The target is a DUF2314 domain-containing protein from Gammaproteobacteria, possibly shown as just one domain.

Target sequence: MNKIIGLILLALAACSSFAEERDTNEIVNVHEQDVAMNAAMLHANQSLETFIERLQNPQEGDSDFALKVKISDEHGVEHFWVTNIAITPDGFEGVVANEARTVEVVDIGHKIKFARDLVSDWSYDSHGVKQGAFTLRVLLKMMPEDQAAYYRKTVGWD

Starting minibinder sequence: MKKIYLKEFPGGIEIDLEKYTEKQRKFFLKYVKRIAKKSGNKEISSLTEEELENKPDEVYIPY

Predicted structure:
Amino acid sequence: MNKIIGLILLALAACSSFAEERDTNEIVNVHEQDVAMNAAMLHANQSLETFIERLQNPQEGDSDFALKVKISDEHGVEHFWVTNIAITPDGFEGVVANEARTVEVVDIGHKIKFARDLVSDWSYDSHGVKQGAFTLRVLLKMMPEDQAAYYRKTVGWD
Amino acid sequence: MKKIYLKEFPGGIEIDLEKYTEKQRKFFLKYVKRIAKKSGNKEISSLTEEELENKPDEVYIPY
């Protein structure tokens, strides 16, 4: 644990200042966005127990339980929000809530089953405040502030 | 007007590129192509940024 943290800090110290690389700002910004998105998906998957516990023990004011799931076929990889979530022995089942544009194996309205490790986000509302939605939080960072503020208010974060 | 949709919420989020500054549009279009490439979406990933910005059809991002 400490050796890994020390190694990371040493690598950052070797780069005296990231401010000195401002000419690569757009490349770093795209990379930072991609890193942040991957971290959000991992965090969502690693925190699935929070979603599961609440799904199984819903409280007054809870609604709109949904999972974002990674689906692959020979045409590519695509993430879908899935609603009407139920727990199964091998993961989850639910109804696809987005239109497919890359994969052909599923589409909006299909009832599907999927393994826990394919989950890339989760969300539910608690008294009008969206919980989880870690990938949405990252996507708002790339929007103009007035548009991001609109969506933050819409989901109860302001 | 260019319609680009993120798969947030059932129904998506519509992005209006005309409301972005030129710097924001370039960043957004680069990011769209990056995720399209990672996802295997050859229709989107094979386009230049100019072609993507001017695409007449709706564009859905695989997130």

Every structure and every change in binding described here is a computer prediction, and none is measured.

The first mutant carries Lys7→Asn in a binder loop. Lys7 forms a salt bridge with target Glu78, lies against target Asn98 and hydrogen-bonds to target Glu99 and, through its own backbone, Trp81. Predicted affinity is essentially unchanged, so the parent sequence, the best design so far, stays as it is. Asn7 gives up the Glu78 and Glu99 interactions but hydrogen-bonds to the backbone of target His79. New backbone bonds from binder Phe9 and Gly11 may help balance the loss.

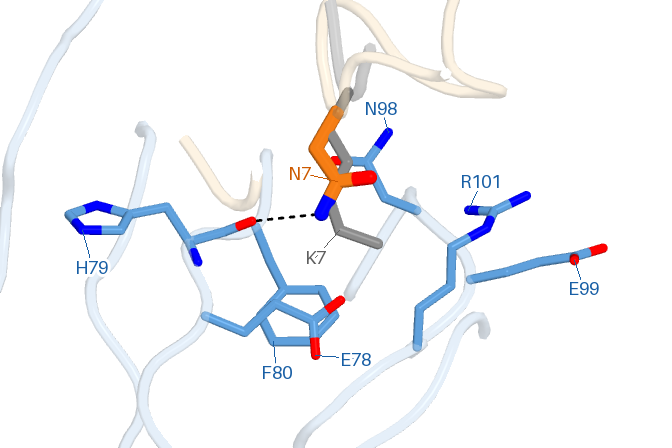
Binder Lys7→Asn near target Glu78, His79 and Asn98, with the old side chain gray, the new one orange and target residues blue. The close-ups each come from a single predicted structure, whose polar contacts are dashed; only those that persist from model to model count as bonds in the text.

Next, Ile15→Leu and Tyr20→Leu are made together. Ile15, in the binder's second strand, touches target Met143, and Tyr20, in a loop, rests on target Pro144. The pair leaves predicted binding about level and is not kept. Both leucines preserve these contacts, and Leu15 also reaches Pro144. This nonpolar patch seems to accept more than one hydrophobic shape.

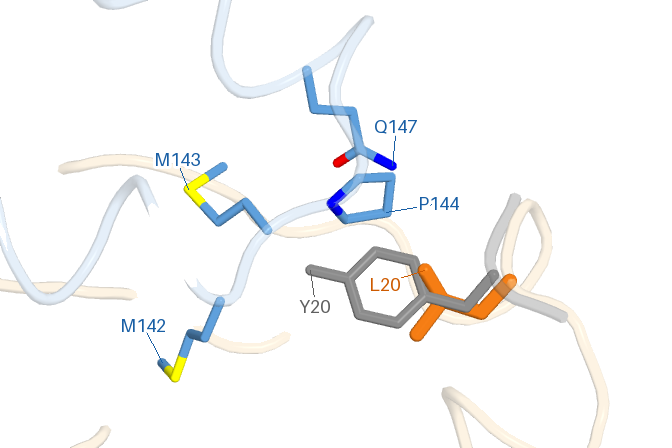
Binder Tyr20→Leu beside target Met143 and Pro144.

Tyr20→Asn puts a small polar residue in place of the same ring over target Pro144. Predicted affinity is far lower. No reliable bound structure emerges, so new contacts cannot be assigned. Since leucine is tolerated here, the likely requirement is nonpolar bulk, which asparagine's short amide cannot supply.

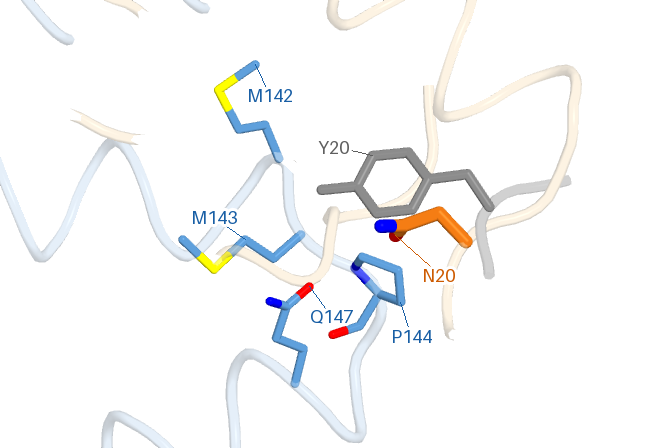
Binder Tyr20→Asn, overlaid on the earlier design's pose, near target Met143 and Pro144.

Ser39→Thr adds a methyl group at the end of the binder's helix, where Ser39 makes a backbone-to-backbone hydrogen bond with target Val77. The swap is predicted to improve binding, and this mutant becomes the parent sequence. Thr39 keeps the bond and also presses against Val77, while binder Lys38 gains a hydrogen bond to target Asn38. The methyl probably adds hydrophobic contact without disturbing the backbone pairing.

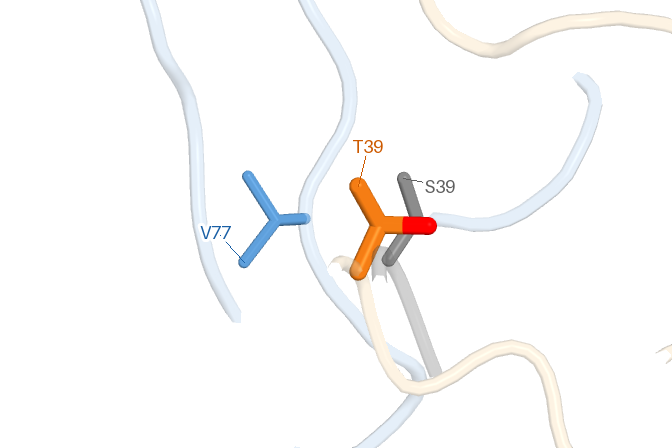
Binder Ser39→Thr next to target Val77.

Lys7→Asn is now tested with Thr39 present, again replacing the lysine that pairs with target Glu78. This time predicted affinity is lower, and Lys7 stays. Asn7 bonds to the target His79 backbone as before, but binder Phe27 loses touch with target Met142. The local exchange is the same as in the neutral case, so its value apparently depends on the rest of the interface.

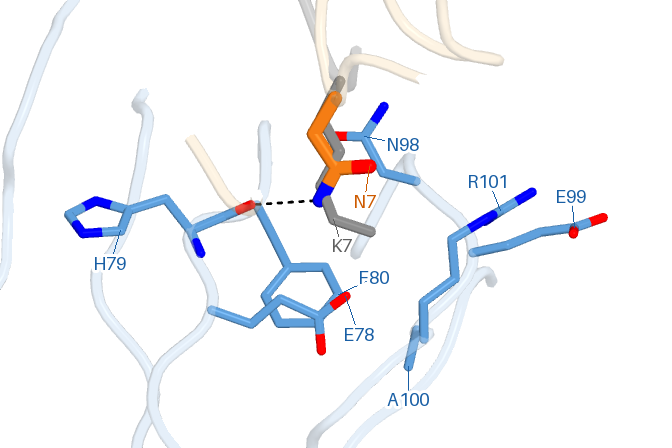
Binder Lys7→Asn among target Glu78, His79, Asn98 and Glu99.

Near the binder's C-terminus, Pro62→Ala replaces a residue that lies against target Glu78 and shares a backbone hydrogen bond with target His79. The swap is predicted to impair binding severely, and the complex has no trustworthy model. Proline restricts the backbone and may steady the tail in this particular parent sequence, although alanine is chemically able to make the same bond.

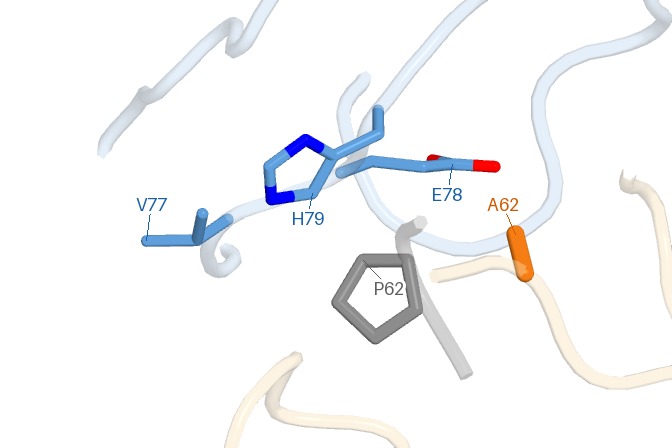
Binder Pro62→Ala alongside target Val77, Glu78 and His79.

Tyr63→Phe removes the hydroxyl from the binder's terminal residue, whose ring nestles against target Met37, Met41 and His79. Predicted affinity is much lower. Yet Phe63 touches the same residues, so the contacts do not explain the drop. A conservative swap can preserve the visible packing and still be costly.

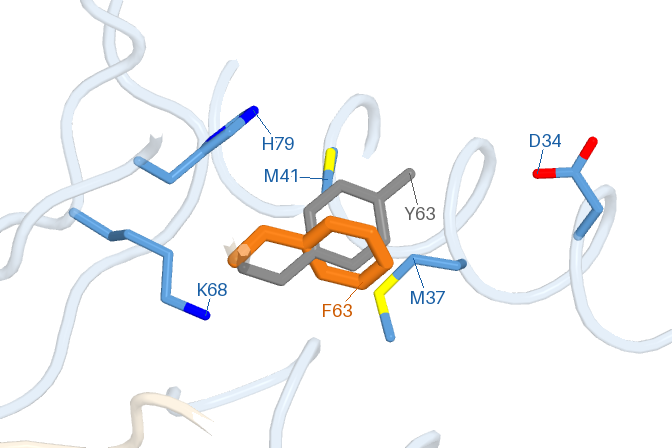
Binder Tyr63→Phe near target Met37, Met41 and His79.

In the binder's helix, Ile35→Lys changes a residue that only grazes target Asp34. This is predicted to impair binding heavily, and no dependable docked arrangement is found. A positive charge near aspartate looks attractive, but the isoleucine may mainly support the binder's own hydrophobic core, where a charge would be poorly accommodated.

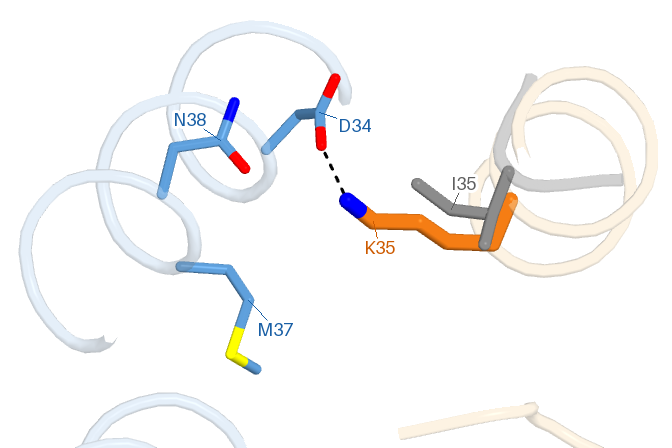
Binder Ile35→Lys near target Asp34, Met37 and Asn38.

One mutant combines Lys7→Ser, Glu8→Phe and Tyr31→Phe. Lys7 pairs with target Glu78, and Glu8 forms a salt bridge with target Lys68 while contacting target Trp81, Leu136 and Leu139. On the binder's helix, Tyr31 meets target Val30, Gln33 and Met142. Predicted affinity is far lower, with no credible binding geometry. Removing both salt bridges at once is a plausible cause, but no single swap can be blamed.

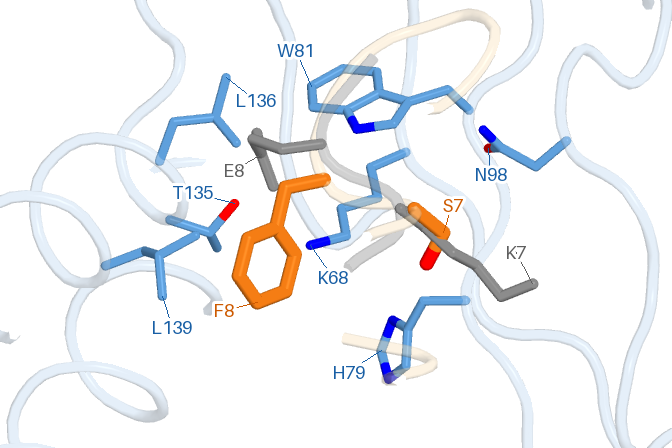
Binder Glu8→Phe and Lys7→Ser near target Lys68, Trp81, Asn98 and Leu136.

Phe9→Val shrinks a binder loop residue that contacts target Leu136, Tyr151 and Val155 and bonds through its backbone to target Asn98. The result is a large predicted impairment of binding, and the binder cannot be placed with confidence. Valine is hydrophobic too, but it is probably too short to span the surface that the ring covers.

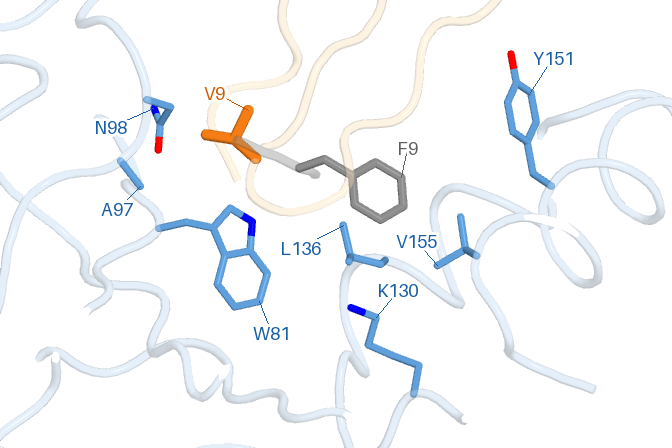
Binder Phe9→Val among target Asn98, Leu136, Tyr151 and Val155.

The next mutant joins Lys7→Asn, Gly12→Asp and Tyr20→Leu. Lys7 still pairs with target Glu78, the loop residue Gly12 just brushes target Asn98, and Tyr20 covers target Pro144 and hydrogen-bonds to target Gln147. Predicted affinity is higher, and all three swaps enter the parent sequence. Asn7 bonds to the target His79 backbone, Leu20 stays on Pro144, and Asp12 makes little contact. Binder Glu8 loses its salt bridge, while binder Phe9 leaves target Val155 and gains target Asp64, Trp81 and Thr83. This reseating of the loop may explain the gain. Only Asp12 is a new swap, but it is not tested alone, so credit belongs to the combination.

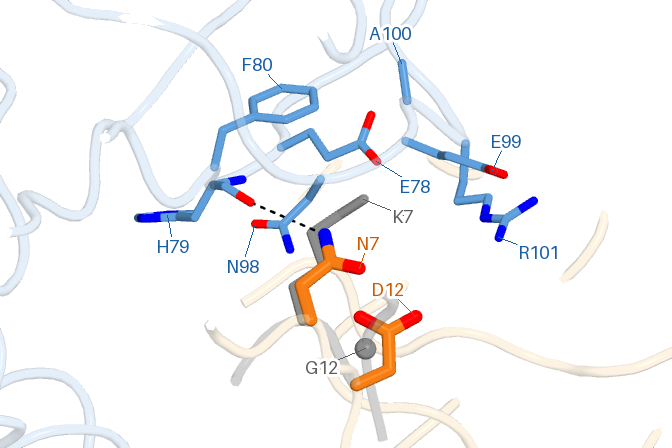
Binder Lys7→Asn and Gly12→Asp near target Glu78, His79, Asn98 and Arg101.

Tyr63→Gln exchanges the binder ring lying on target Met37, Met41 and His79 for a flexible polar side chain. The swap is predicted to impair binding greatly. Gln63 hydrogen-bonds to target Lys68 but loses all that packing, which an exposed hydrogen bond probably cannot repay. Since phenylalanine also fares poorly, the position appears to favor both the ring and its hydroxyl.

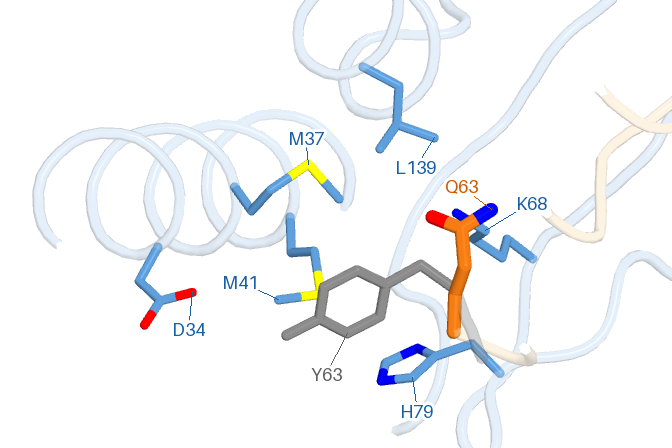
Binder Tyr63→Gln near target Met37, Met41, Lys68 and His79.

Phe9→Tyr is paired with Lys38→Gly. Phe9 now sits against target Asp64, Trp81, Thr83 and Ala97, while Lys38, on the binder's helix, forms a salt bridge with target Asp34 and a hydrogen bond with target Asn38. For this pair, predicted affinity is much lower. Tyr9 keeps most of the packing, trading Asp64 for target Ala66, but Gly38 has no lasting target contact. The lost charge pair and glycine's tendency to loosen helices are likely causes, though the added hydroxyl may also contribute.

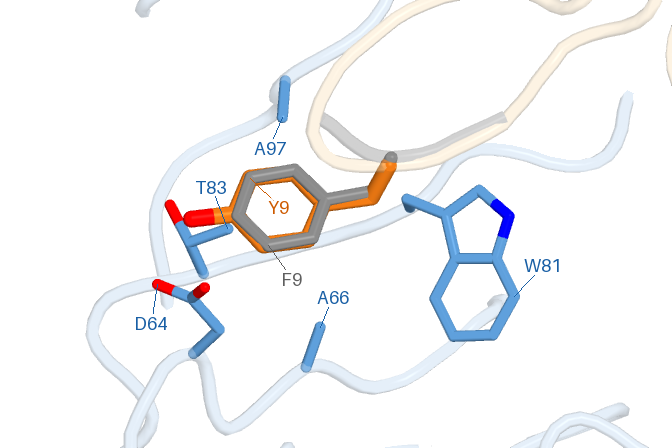
Binder Phe9→Tyr among target Asp64, Ala66, Trp81, Thr83 and Ala97.

In the binder's first strand, Leu6→Trp enlarges a side chain that touches target Leu139. Predicted affinity is higher, and Trp6 joins the parent sequence. It keeps that contact, and binder Ile13 now reaches Leu139 too, while binder Tyr5 hydrogen-bonds to target Arg101 and binder Tyr60 switches its bond from Arg101 to target Glu78. The broad indole ring probably fills out the hydrophobic cluster around Leu139.

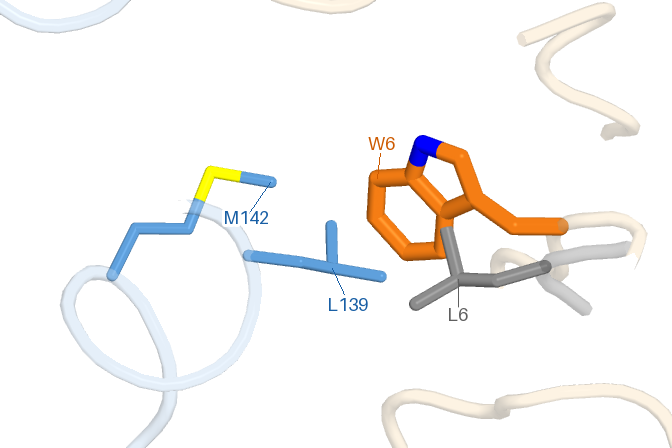
Binder Leu6→Trp beside target Leu139 and Met142.

Asp12→Gln and Ile35→His alter two binder residues at the margin of the interface. Asp12 lightly touches target Asn98, Arg101 and Tyr151, and Ile35 skims target Asp34. Together they are predicted to impair binding sharply. Gln12 only brushes Tyr151, His35 makes no consistent target contact, and binder Thr39 and Ile13 lose their packing on target Val77 and Leu139, respectively. As with lysine, a more polar residue at binder position 35 may unsettle the helix, but the two swaps cannot be separated.

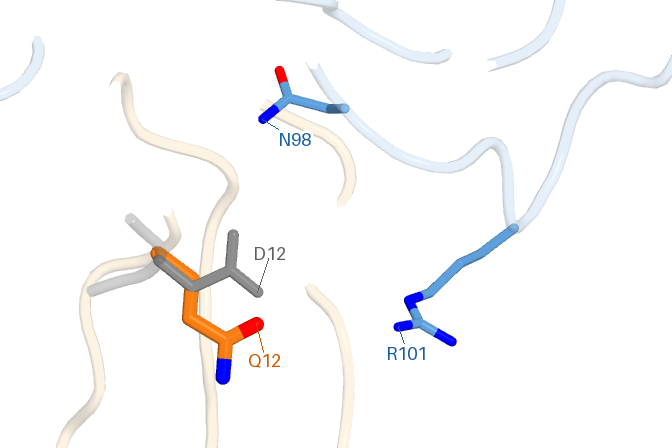
Binder Asp12→Gln near target Asn98 and Arg101.

Glu18→Lys is combined with Pro62→Ala. Glu18 sits in a binder loop with no regular target contact, and Pro62 still lies on target Glu78 and bonds to the target His79 backbone. This mutant is predicted to improve binding and becomes the parent sequence. Ala62 keeps both interactions, Lys18 stays clear of the target, and a few hydrogen bonds elsewhere disappear, so the contacts leave the gain unexplained. A more positive binder might suit this acidic target. Proline is evidently dispensable here, with either Lys18 or the intervening swaps perhaps making alanine acceptable.

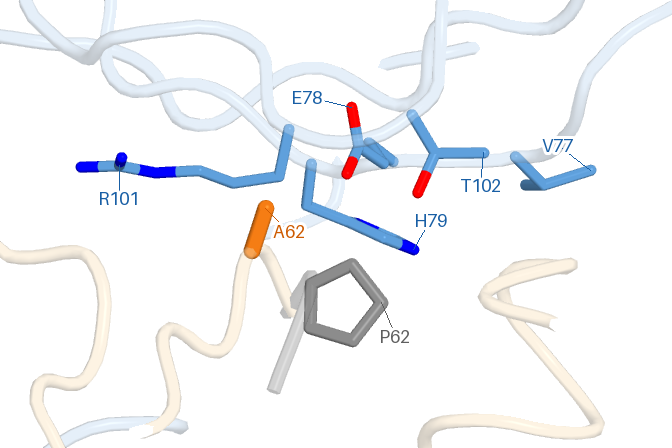
Binder Pro62→Ala beside target Val77, Glu78 and His79.

That mutant is the best design overall, with a confidently modelled interface and far higher predicted affinity than the start. It carries Leu6→Trp, Lys7→Asn, Gly12→Asp, Glu18→Lys, Tyr20→Leu, Ser39→Thr and Pro62→Ala.

Final sequence: MKKIYWNEFPGDIEIDLKKLTEKQRKFFLKYVKRIAKKTGNKEISSLTEEELENKPDEVYIAY

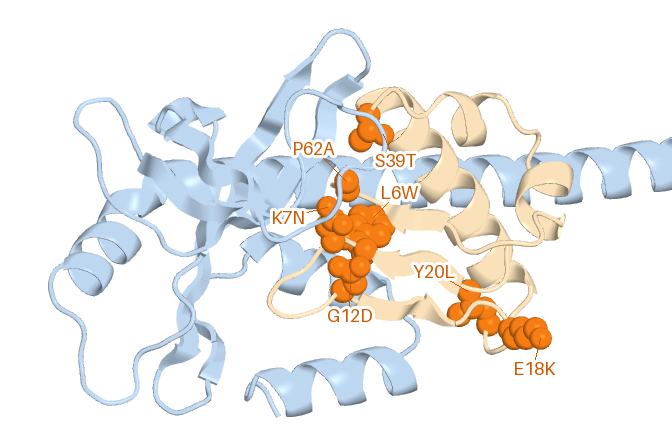
The whole final complex, with the target pale blue, the binder pale orange and side chains that differ from the start as orange spheres.

The predictions favor a binder that covers the target's hydrophobic stretch of Leu136, Leu139, Met142, Met143 and Pro144. Binder Trp6, Ile13, Ile15, Phe27, Phe28 and Tyr31 supply this cover, along with a sizeable nonpolar side chain, leucine or tyrosine, at position 20. Two binder rings appear especially important: Phe9, which ends up against target Trp81, Thr83 and Ala97, and Tyr63, against target Met37, Met41 and His79.

Along the target strand containing Val77 and His79, the models favor backbone hydrogen bonds from binder positions 39 and 62, with threonine at 39 adding nonpolar contact. Binder Lys38 provides a positive partner for target Asp34, though its value is not tested alone. Binder Asn7 and Ala62 are favored only in combination with other swaps.

The predictions argue against shrinking binder Phe9, putting a small polar residue at position 20, replacing Tyr63 even with phenylalanine, or making Ile35 charged or polar, however little of the target it touches.